# Designing a minibinder against an archaeal tRNA-binding domain-containing protein

The target was a tRNA-binding domain-containing protein from Archaea.

Target sequence: MHFENLNLRVGKINAVKDHSNADRLYVISVDLGKISRDLQIVSGIREFYTKEELLGKNIIVLVNLESAVFRGIESNGMLLAADFSGDISLLTANGSSQGDRVFIENMNLDSEEEKITFEDWKKIKLTTLNNKVKLDNLFLKTDNEEVITDKEVSDGCNIQ

Starting binder: MNKYPEYLKKALEKLDDKVDKFGSFANINLFYFMIEKVIKSGDPEKMKKLIEELKKDPSGKELVEEVLKELQ

In silico complex, binder last:
Amino acid sequence: MHFENLNLRVGKINAVKDHSNADRLYVISVDLGKISRDLQIVSGIREFYTKEELLGKNIIVLVNLESAVFRGIESNGMLLAADFSGDISLLTANGSSQGDRVFIENMNLDSEEEKITFEDWKKIKLTTLNNKVKLDNLFLKTDNEEVITDKEVSDGCNIQ
Amino acid sequence: MNKYPEYLKKALEKLDDKVDKFGSFANINLFYFMIEKVIKSGDPEKMKKLIEELKKDPSGKELVEEVLKELQ
Repeated sequence: MHFENLNLRVGKINAVKDHSNADRLYVISVDLGKISRDLQIVSGIREFYTKEELLGKNIIVLVNLESAVFRGIESNGMLLAADFSGDISLLTANGSSQGDRVFIENMNLDSEEEKITFEDWKKIKLTTLNNKVKLDNLFLKTDNEEVITDKEVSDGCNIQ
Repeated sequence: MNKYPEYLKKALEKLDDKVDKFGSFANINLFYFMIEKVIKSGDPEKMKKLIEELKKDPSGKELVEEVLKELQ
């Protein structure tokens, strides 16, 4: 399992709804450009962000994660956030376009990405440094910018 | 022989129902994925492993204890 197996993309949140059967979940619609105009994600960020804060926000989405059904609602990807001290900070790239690929230096961008499991995702350890996101000594970036946290976070926070 | 009883189905449904109360941001997706796999499999032997895996996390242990208490 290598970082290249993750299909990470910039997405823009189009809609946010409460999950009717889970108090801590939102159902989020994400615009990923050519990849999908309306990718549905179920996410446990409801305690941390209002719908107003989320609507129109650029986020980083793992798009090749195995699909799941959380309390009757299908989730077809996962947004990424830094986890620090009982709070979270969403990862973002505000100067990038929907569908833009997130990569590290020397990554093979031409490979097809098969679906991965949640266990596969957990093998990749991303951490924060100066509000940026790294794998070992390599920073996550788009063609336009480095991926950052949307809040100031301590160094060494895990990405979930 | 004892078939897969309704008790075990109820236990899985209660685990799924309570993830929202016991999961943290770091583990809520993991808990839902673990439980969903067992529900989809329909395999009673996997329920025992699910219980063991959940208990490795303090909030997963609380989740299991609450469900088992309610099923008495």

All structures and outcomes here were computed, and none was measured in an experiment.

## Trial 1: S24T

S24, in a binder loop, only grazed the target's R24. S24T is best thought of as a large downgrade in predicted binding. The variant had no reliable docked position, and so slight a contact does not explain why an added methyl group cost so much.

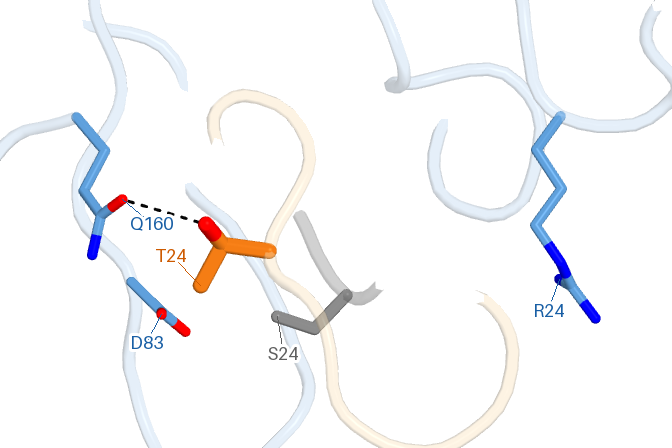
S24T near the target's R24, D83 and Q160, with the old side chain gray, the new one orange and target residues blue. Here and below, any dashes link polar atoms that lie close in one sampled model; the text goes by what most predictions agree on, which may be fewer bonds.

## Trial 2: F25Q/F33E

The binder's loop residue F25 lay against the target's I45, A81, I88 and Q160, while F33, in helix 2, met the target's L65, E66, A68, F70 and F118. With F25Q/F33E, predicted affinity fell far below that of the starting design. No dependable pose emerged. Both rings had covered largely hydrophobic surfaces, which polar replacements probably suited poorly, though their effects could not be separated.

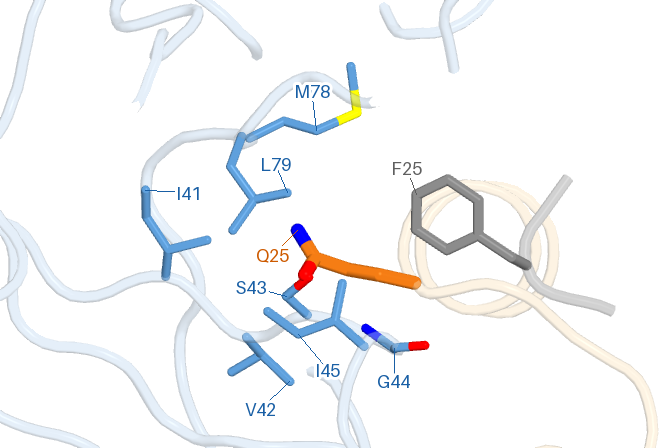
F25Q overlaid on the earlier design's pose, near the target's G44, I45, M78 and L79.

## Trial 3: V19A/F22A

V19 and F22, in the binder's helix 1, each brushed the target's R24. The prediction for V19A/F22A was a major setback. The complex could not be modelled with confidence. With so little direct contact to lose, the larger side chains may have mattered for supporting the binder's own helix and loop.

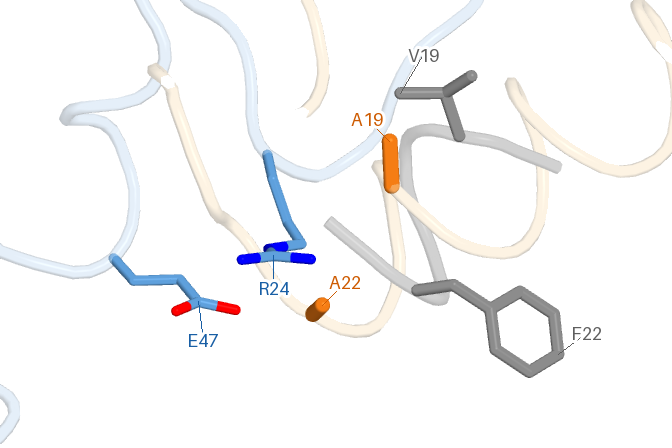
V19A/F22A overlaid on the earlier design's pose, near the target's R24 and E47.

## Trial 4: F22R/A26P

The binder's F22 had only its marginal contact with the target's R24, and the loop residue A26 rested on the target's Q160. Modelled with the target, F22R/A26P appeared to be a much weaker binder. Its placement was uncertain. Proline could have distorted the loop, or arginine could have been a poor substitute for a hydrophobic ring.

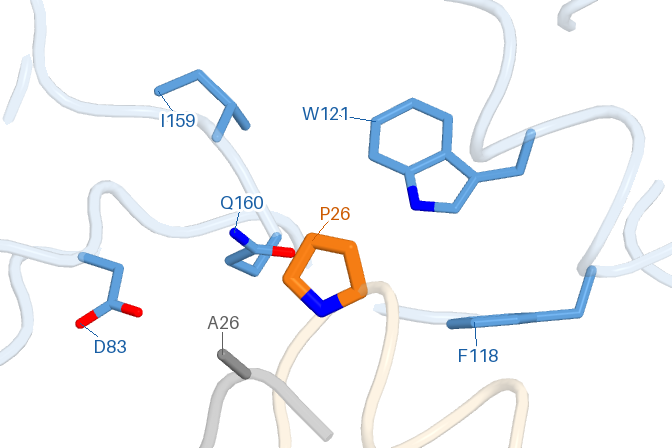
A26P overlaid on the earlier design's pose, near the target's D83, F118, W121 and Q160.

## Trial 5: F22E

This trial changed only the binder's F22, at the fringe of the target's R24. F22E amounted to a downgrade in predicted binding. There was no trustworthy pose, and so no sign of a salt bridge to that arginine. Together with the alanine and arginine variants, this suggested a structural role for the ring that its target contacts did not reveal.

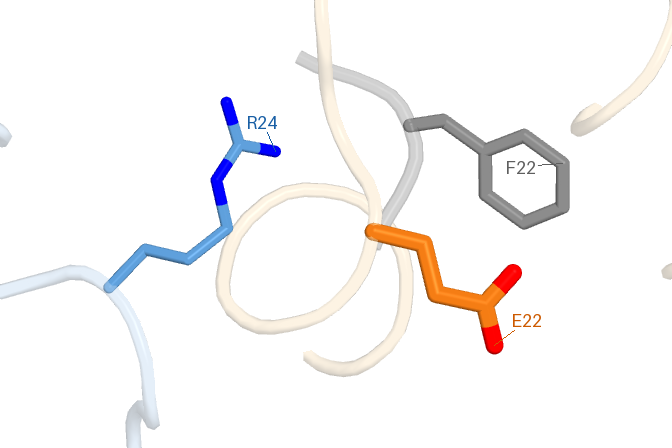
F22E overlaid on the earlier design's pose, beside the target's R24.

## Trial 6: F33S/E36Q

In the binder's helix 2, F33 covered the target patch around L65, F70 and F118, and E36 touched the target's V69. F33S/E36Q left predicted affinity greatly diminished relative to the starting design. The variant found no convincing binding position. Serine probably left the hydrophobic patch uncovered, although removing the charge at position 36 may also have contributed.

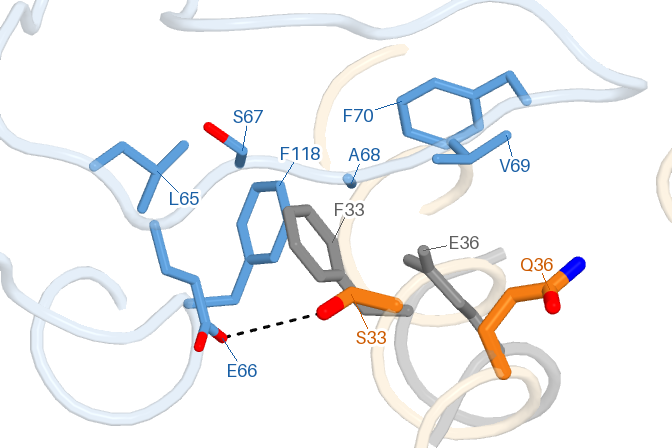
F33S/E36Q with the target's L65 through F70 and F118.

## Trial 7: F25T/E36Y

The binder's F25 sat among the target's I45, A81 and I88, and E36 lay against the target's V69. In computed terms, F25T/E36Y was a severe setback. Its docking was unresolved. Threonine may have been too short to replace the ring, or tyrosine too bulky for position 36.

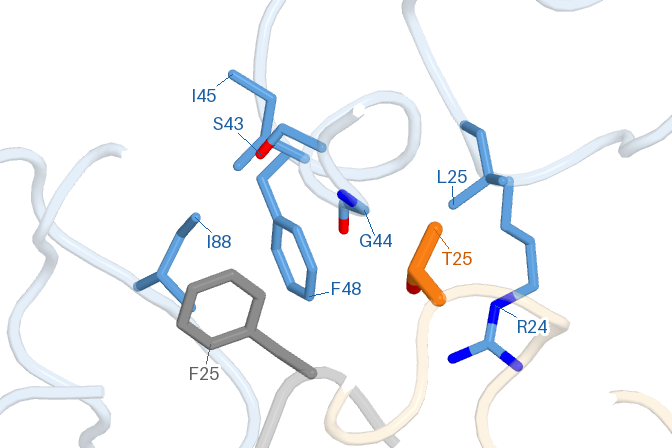
F25T overlaid on the earlier design's pose, near the target's G44, I45, F48 and I88.

## Trial 8: D20Y/F33W

D20, in the binder's helix 1, touched the target's A22 and R24 and hydrogen-bonded with D23 and R24 through backbone groups, despite sitting near the like charge of D23. The binder's F33 occupied the patch by the target's F70 and F118. The modelled D20Y/F33W variant seemed a far weaker binder. No pose was credible. Tyrosine could have disrupted the hydrogen bonding, and tryptophan could have overfilled the patch.

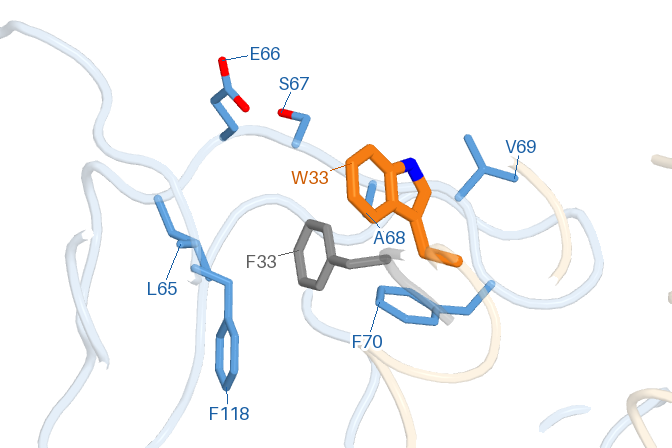
F33W with the target's L65 through F70 and F118.

## Trial 9: F33Y/E36D

The binder's F33 contacted the target's L65, E66, A68, F70 and F118, and E36 contacted the target's V69. F33Y/E36D was a large upgrade in predicted binding and became the best design so far.

Y33 kept the ring's contacts and added a hydrogen bond to the backbone of the target's E66. D36 lay against the target's A68 and V69 and hydrogen-bonded to the V69 backbone. Elsewhere, the binder's K40 bonded to the target's S67 backbone and F25 reached the target's D83, while A26 drew away from the target's Q160. The pair probably helped by fastening helix 2 to the target's exposed backbone without giving up hydrophobic packing, but neither substitution could be credited alone.

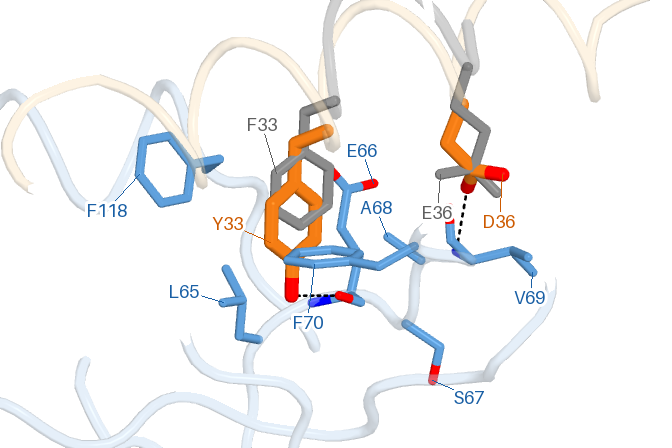
F33Y/E36D with the target's E66, S67, A68, V69, F70 and F118.

## Trial 10: S24T

The binder's S24 still only skimmed the target's R24, now in a design containing Y33 and D36. With S24T, predicted affinity improved over the best design so far, and the substitution was carried forward.

T24 made no more contact than serine had, but the neighbouring F25 gained the target's G44. Threonine may have subtly reshaped the loop. Since the same substitution fared badly in trial 1, its benefit apparently depended on the rest of the interface, perhaps on a better-anchored helix 2.

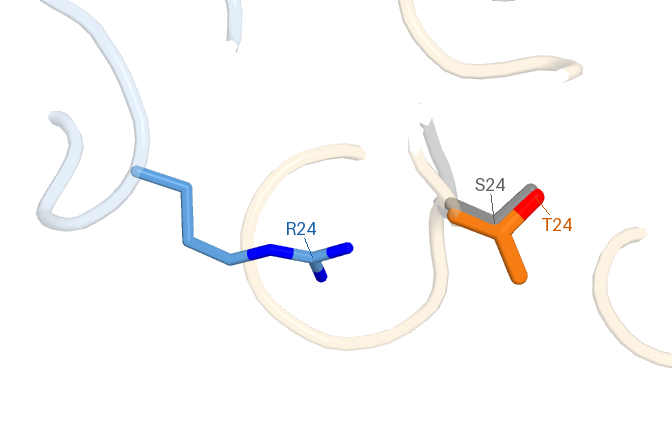
S24T beside the target's R24.

## Trial 11: Y32Q

Y32, in the binder's helix 2, spanned the target's L25, F70 and R71. Y32Q came out as a major predicted setback.

Of those partners, Q32 kept only F70. The binder's D20 lost packing and a hydrogen bond with the target's R24, and shifted toward the target's L25 and away from D23. New contacts from the binder's K21 (a salt bridge to the target's D23) and F25 (to the target's I45) did not compensate. The broad ring probably bridged neighbouring target segments in a way glutamine could not.

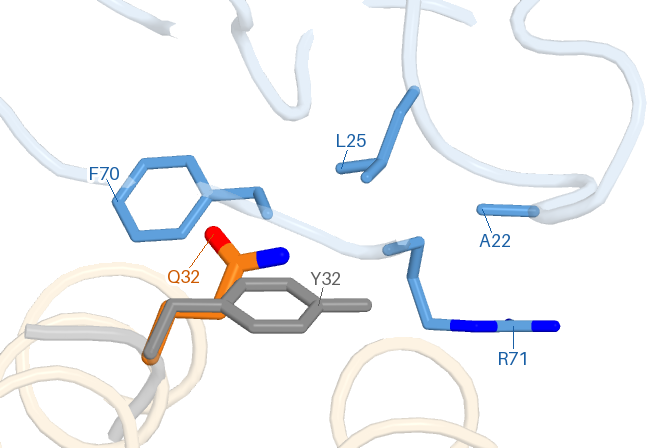
Y32Q with the target's A22, L25, F70 and R71.

## Trial 12: D16R/L30N

By now the binder's D16, in helix 1, only lightly touched the target's V69 and R71, while L30, in helix 2, leaned on the target's F118 and K122. In the modelled complex, D16R/L30N looked a much weaker binder.

R16 made no lasting target contact. N30 stayed against F118 and hydrogen-bonded to K122. The salt bridge to the target's R71 passed from the binder's D17 to D20, which lost its hold on the target's A22 and the D23 backbone. A positive charge near R71 may have displaced helix 1, and asparagine was probably a poorer partner than leucine for the F118 ring.

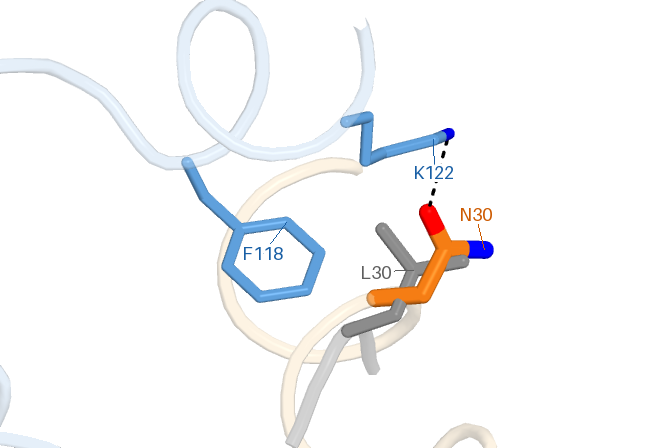
L30N with the target's F118 and K122.

## Trial 13: D17E/F25L

D17, in the binder's helix 1, formed a salt bridge with the target's R71, and F25 contacted the target's G44, F48, A81, D83, I88 and Q160. D17E/F25L counted as a downgrade in predicted binding.

E17 still touched R71 but without the salt bridge, and L25 retained only D83 and I88. Leucine probably filled too little of this broad site despite being hydrophobic, although the trial did not separate the two changes.

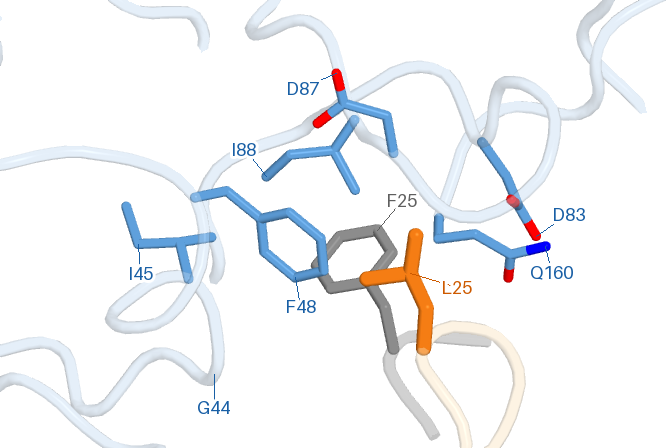
F25L with the target's G44, I45, F48, D83, I88 and Q160.

## Trial 14: A26L

The binder's A26 now made only glancing contact with the target's D83 and Q160. A26L sharply reduced predicted affinity relative to the best design so far.

L26 did press against both residues, but the binder's F25 lost the target's A81. The extra bulk met polar side chains and may have lifted the adjacent ring from its seat.

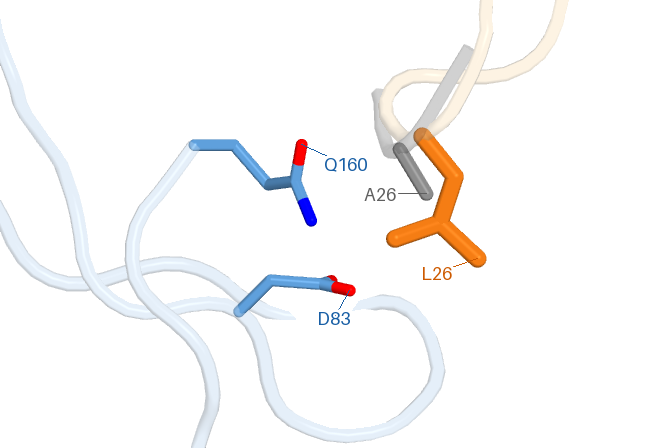
A26L with the target's D83 and Q160.

## Trial 15: K21Q/A26W

The backbone of the binder's K21, in helix 1, hydrogen-bonded to the target's R24, and A26 lay just within reach of the target's D83 and Q160. The computed result for K21Q/A26W was a large setback.

Q21 scarcely met R24. W26 contacted the target's D83, N158 and Q160, while the binder's F25 lost the target's G44 and A81. As with leucine, bulk at position 26 seemed to come at the expense of F25, though the lost hydrogen bond may have mattered too.

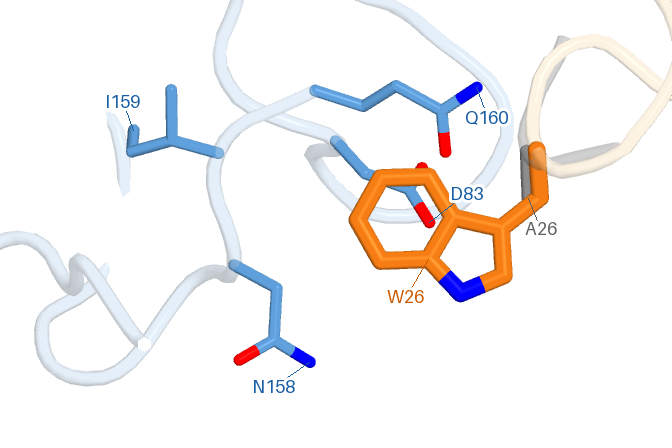
A26W with the target's D83, N158, I159 and Q160.

## Trial 16: D17E/G23A

The binder's D17 was salt-bridged to the target's R71, and the backbone of the loop residue G23 hydrogen-bonded to the target's R24. As modelled, D17E/G23A appeared to be a stronger binder, and it became the best design so far.

E17 lay against R71 without the salt bridge, A23 preserved the backbone bond, and the binder's F25 gained the target's I45. Alanine may have stiffened the loop and settled that ring, but neither substitution was tested alone. Because D17E also featured here, F25L became the likelier cause of the loss in trial 13.

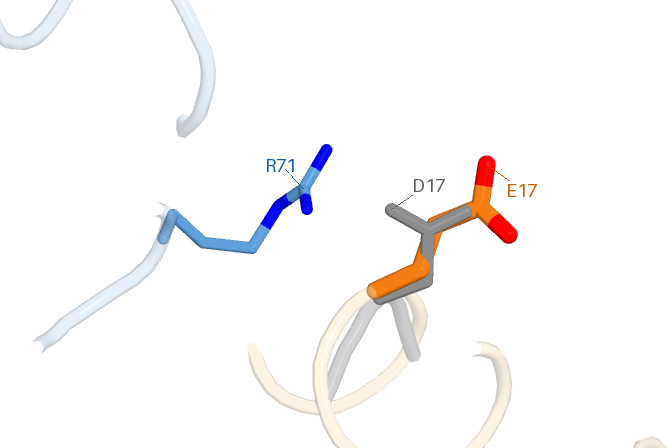
D17E beside the target's R71.

## Trial 17: E17D/Y33F

The binder's E17 rested on the target's R71, while Y33 covered the patch by the target's F70 and F118 and hydrogen-bonded to the E66 backbone. E17D/Y33F was a steep downgrade in predicted binding.

The variant could no longer be placed reliably. Aspartate at position 17 had been compatible with earlier well-defined complexes, so loss of the tyrosine hydroxyl was the more plausible cause, though it was not isolated.

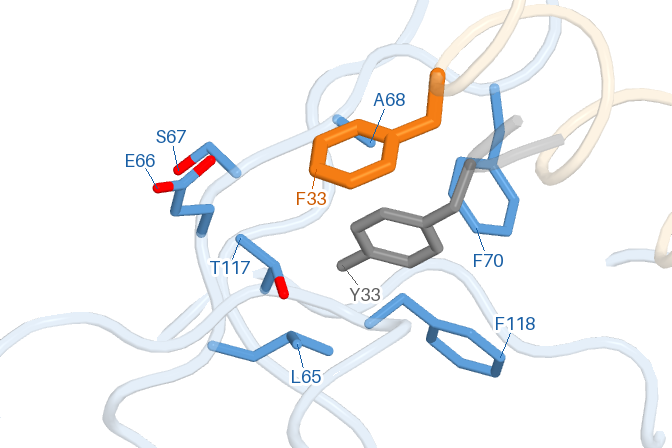
Y33F overlaid on the earlier design's pose, near the target's L65, E66, A68, F70 and F118.

## Trial 18: L63M

L63, in the binder's helix 4, had no persistent contact with the target. L63M retained roughly the predicted affinity of the best design so far and was not carried forward. M63 also stayed clear of the target, as might be expected for a conservative exchange away from the interface.

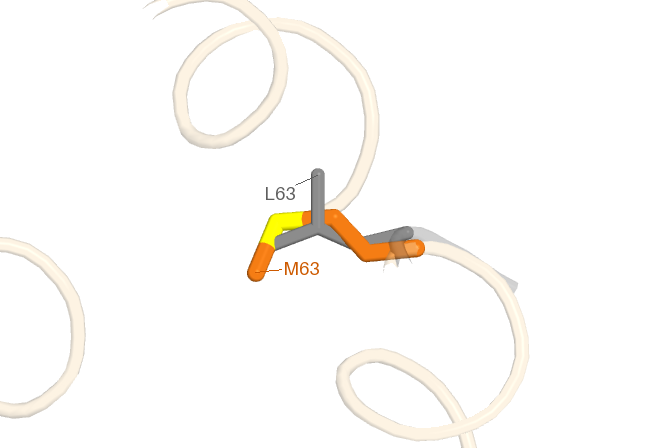
L63M, with no target residue close enough to be drawn.

## The best design

The best design overall came from trial 16 and carried D17E/G23A/S24T/F33Y/E36D. Its predicted binding was far better than that of the starting design, and its interface was modelled with confidence.

Final binder: MNKYPEYLKKALEKLDEKVDKFATFANINLFYYMIDKVIKSGDPEKMKKLIEELKKDPSGKELVEEVLKELQ

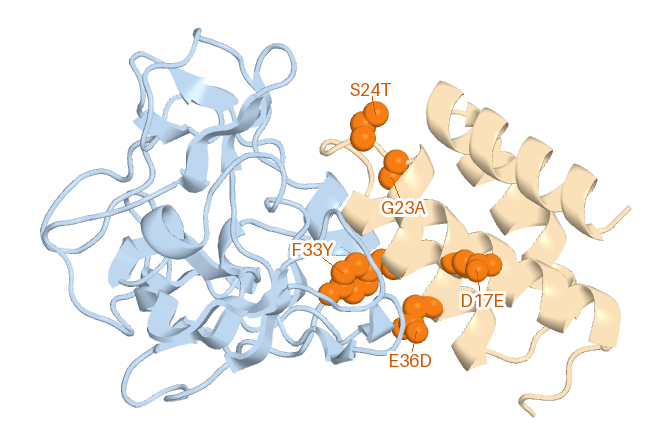
The whole final complex, with the target pale blue, the binder pale orange and the side chains that differ from the start as orange spheres.

## What this target wants from a binder

The predictions favored aromatic side chains at three binder positions: F25 in the site lined by the target's G44, I45, F48, A81 and I88, Y32 across the target's L25, F70 and R71, and Y33 against the target's L65, A68, F70 and F118. The binder's N29 and L30 added packing on F118.

Around these rings, the models favored polar groups that reached the target's backbone, with the binder's Y33 bonding to E66, K40 to S67, and D20 to D23 and R24. The short acidic D36 fitted against the target's A68 and V69. Acidic residues at binder positions 16 and 17 faced the target's R71, with D16 supplying the final salt bridge.

In and beside the binder's loop, the predictions favored keeping F22 and a small A26, with A23 and T24 in the context of Y33 and D36. They argued against smaller or non-aromatic replacements for the three rings and against bulk at position 26. With less certainty, since these came in paired substitutions, they also disfavored tryptophan at 33, tyrosine at 20 and a positive charge at 16.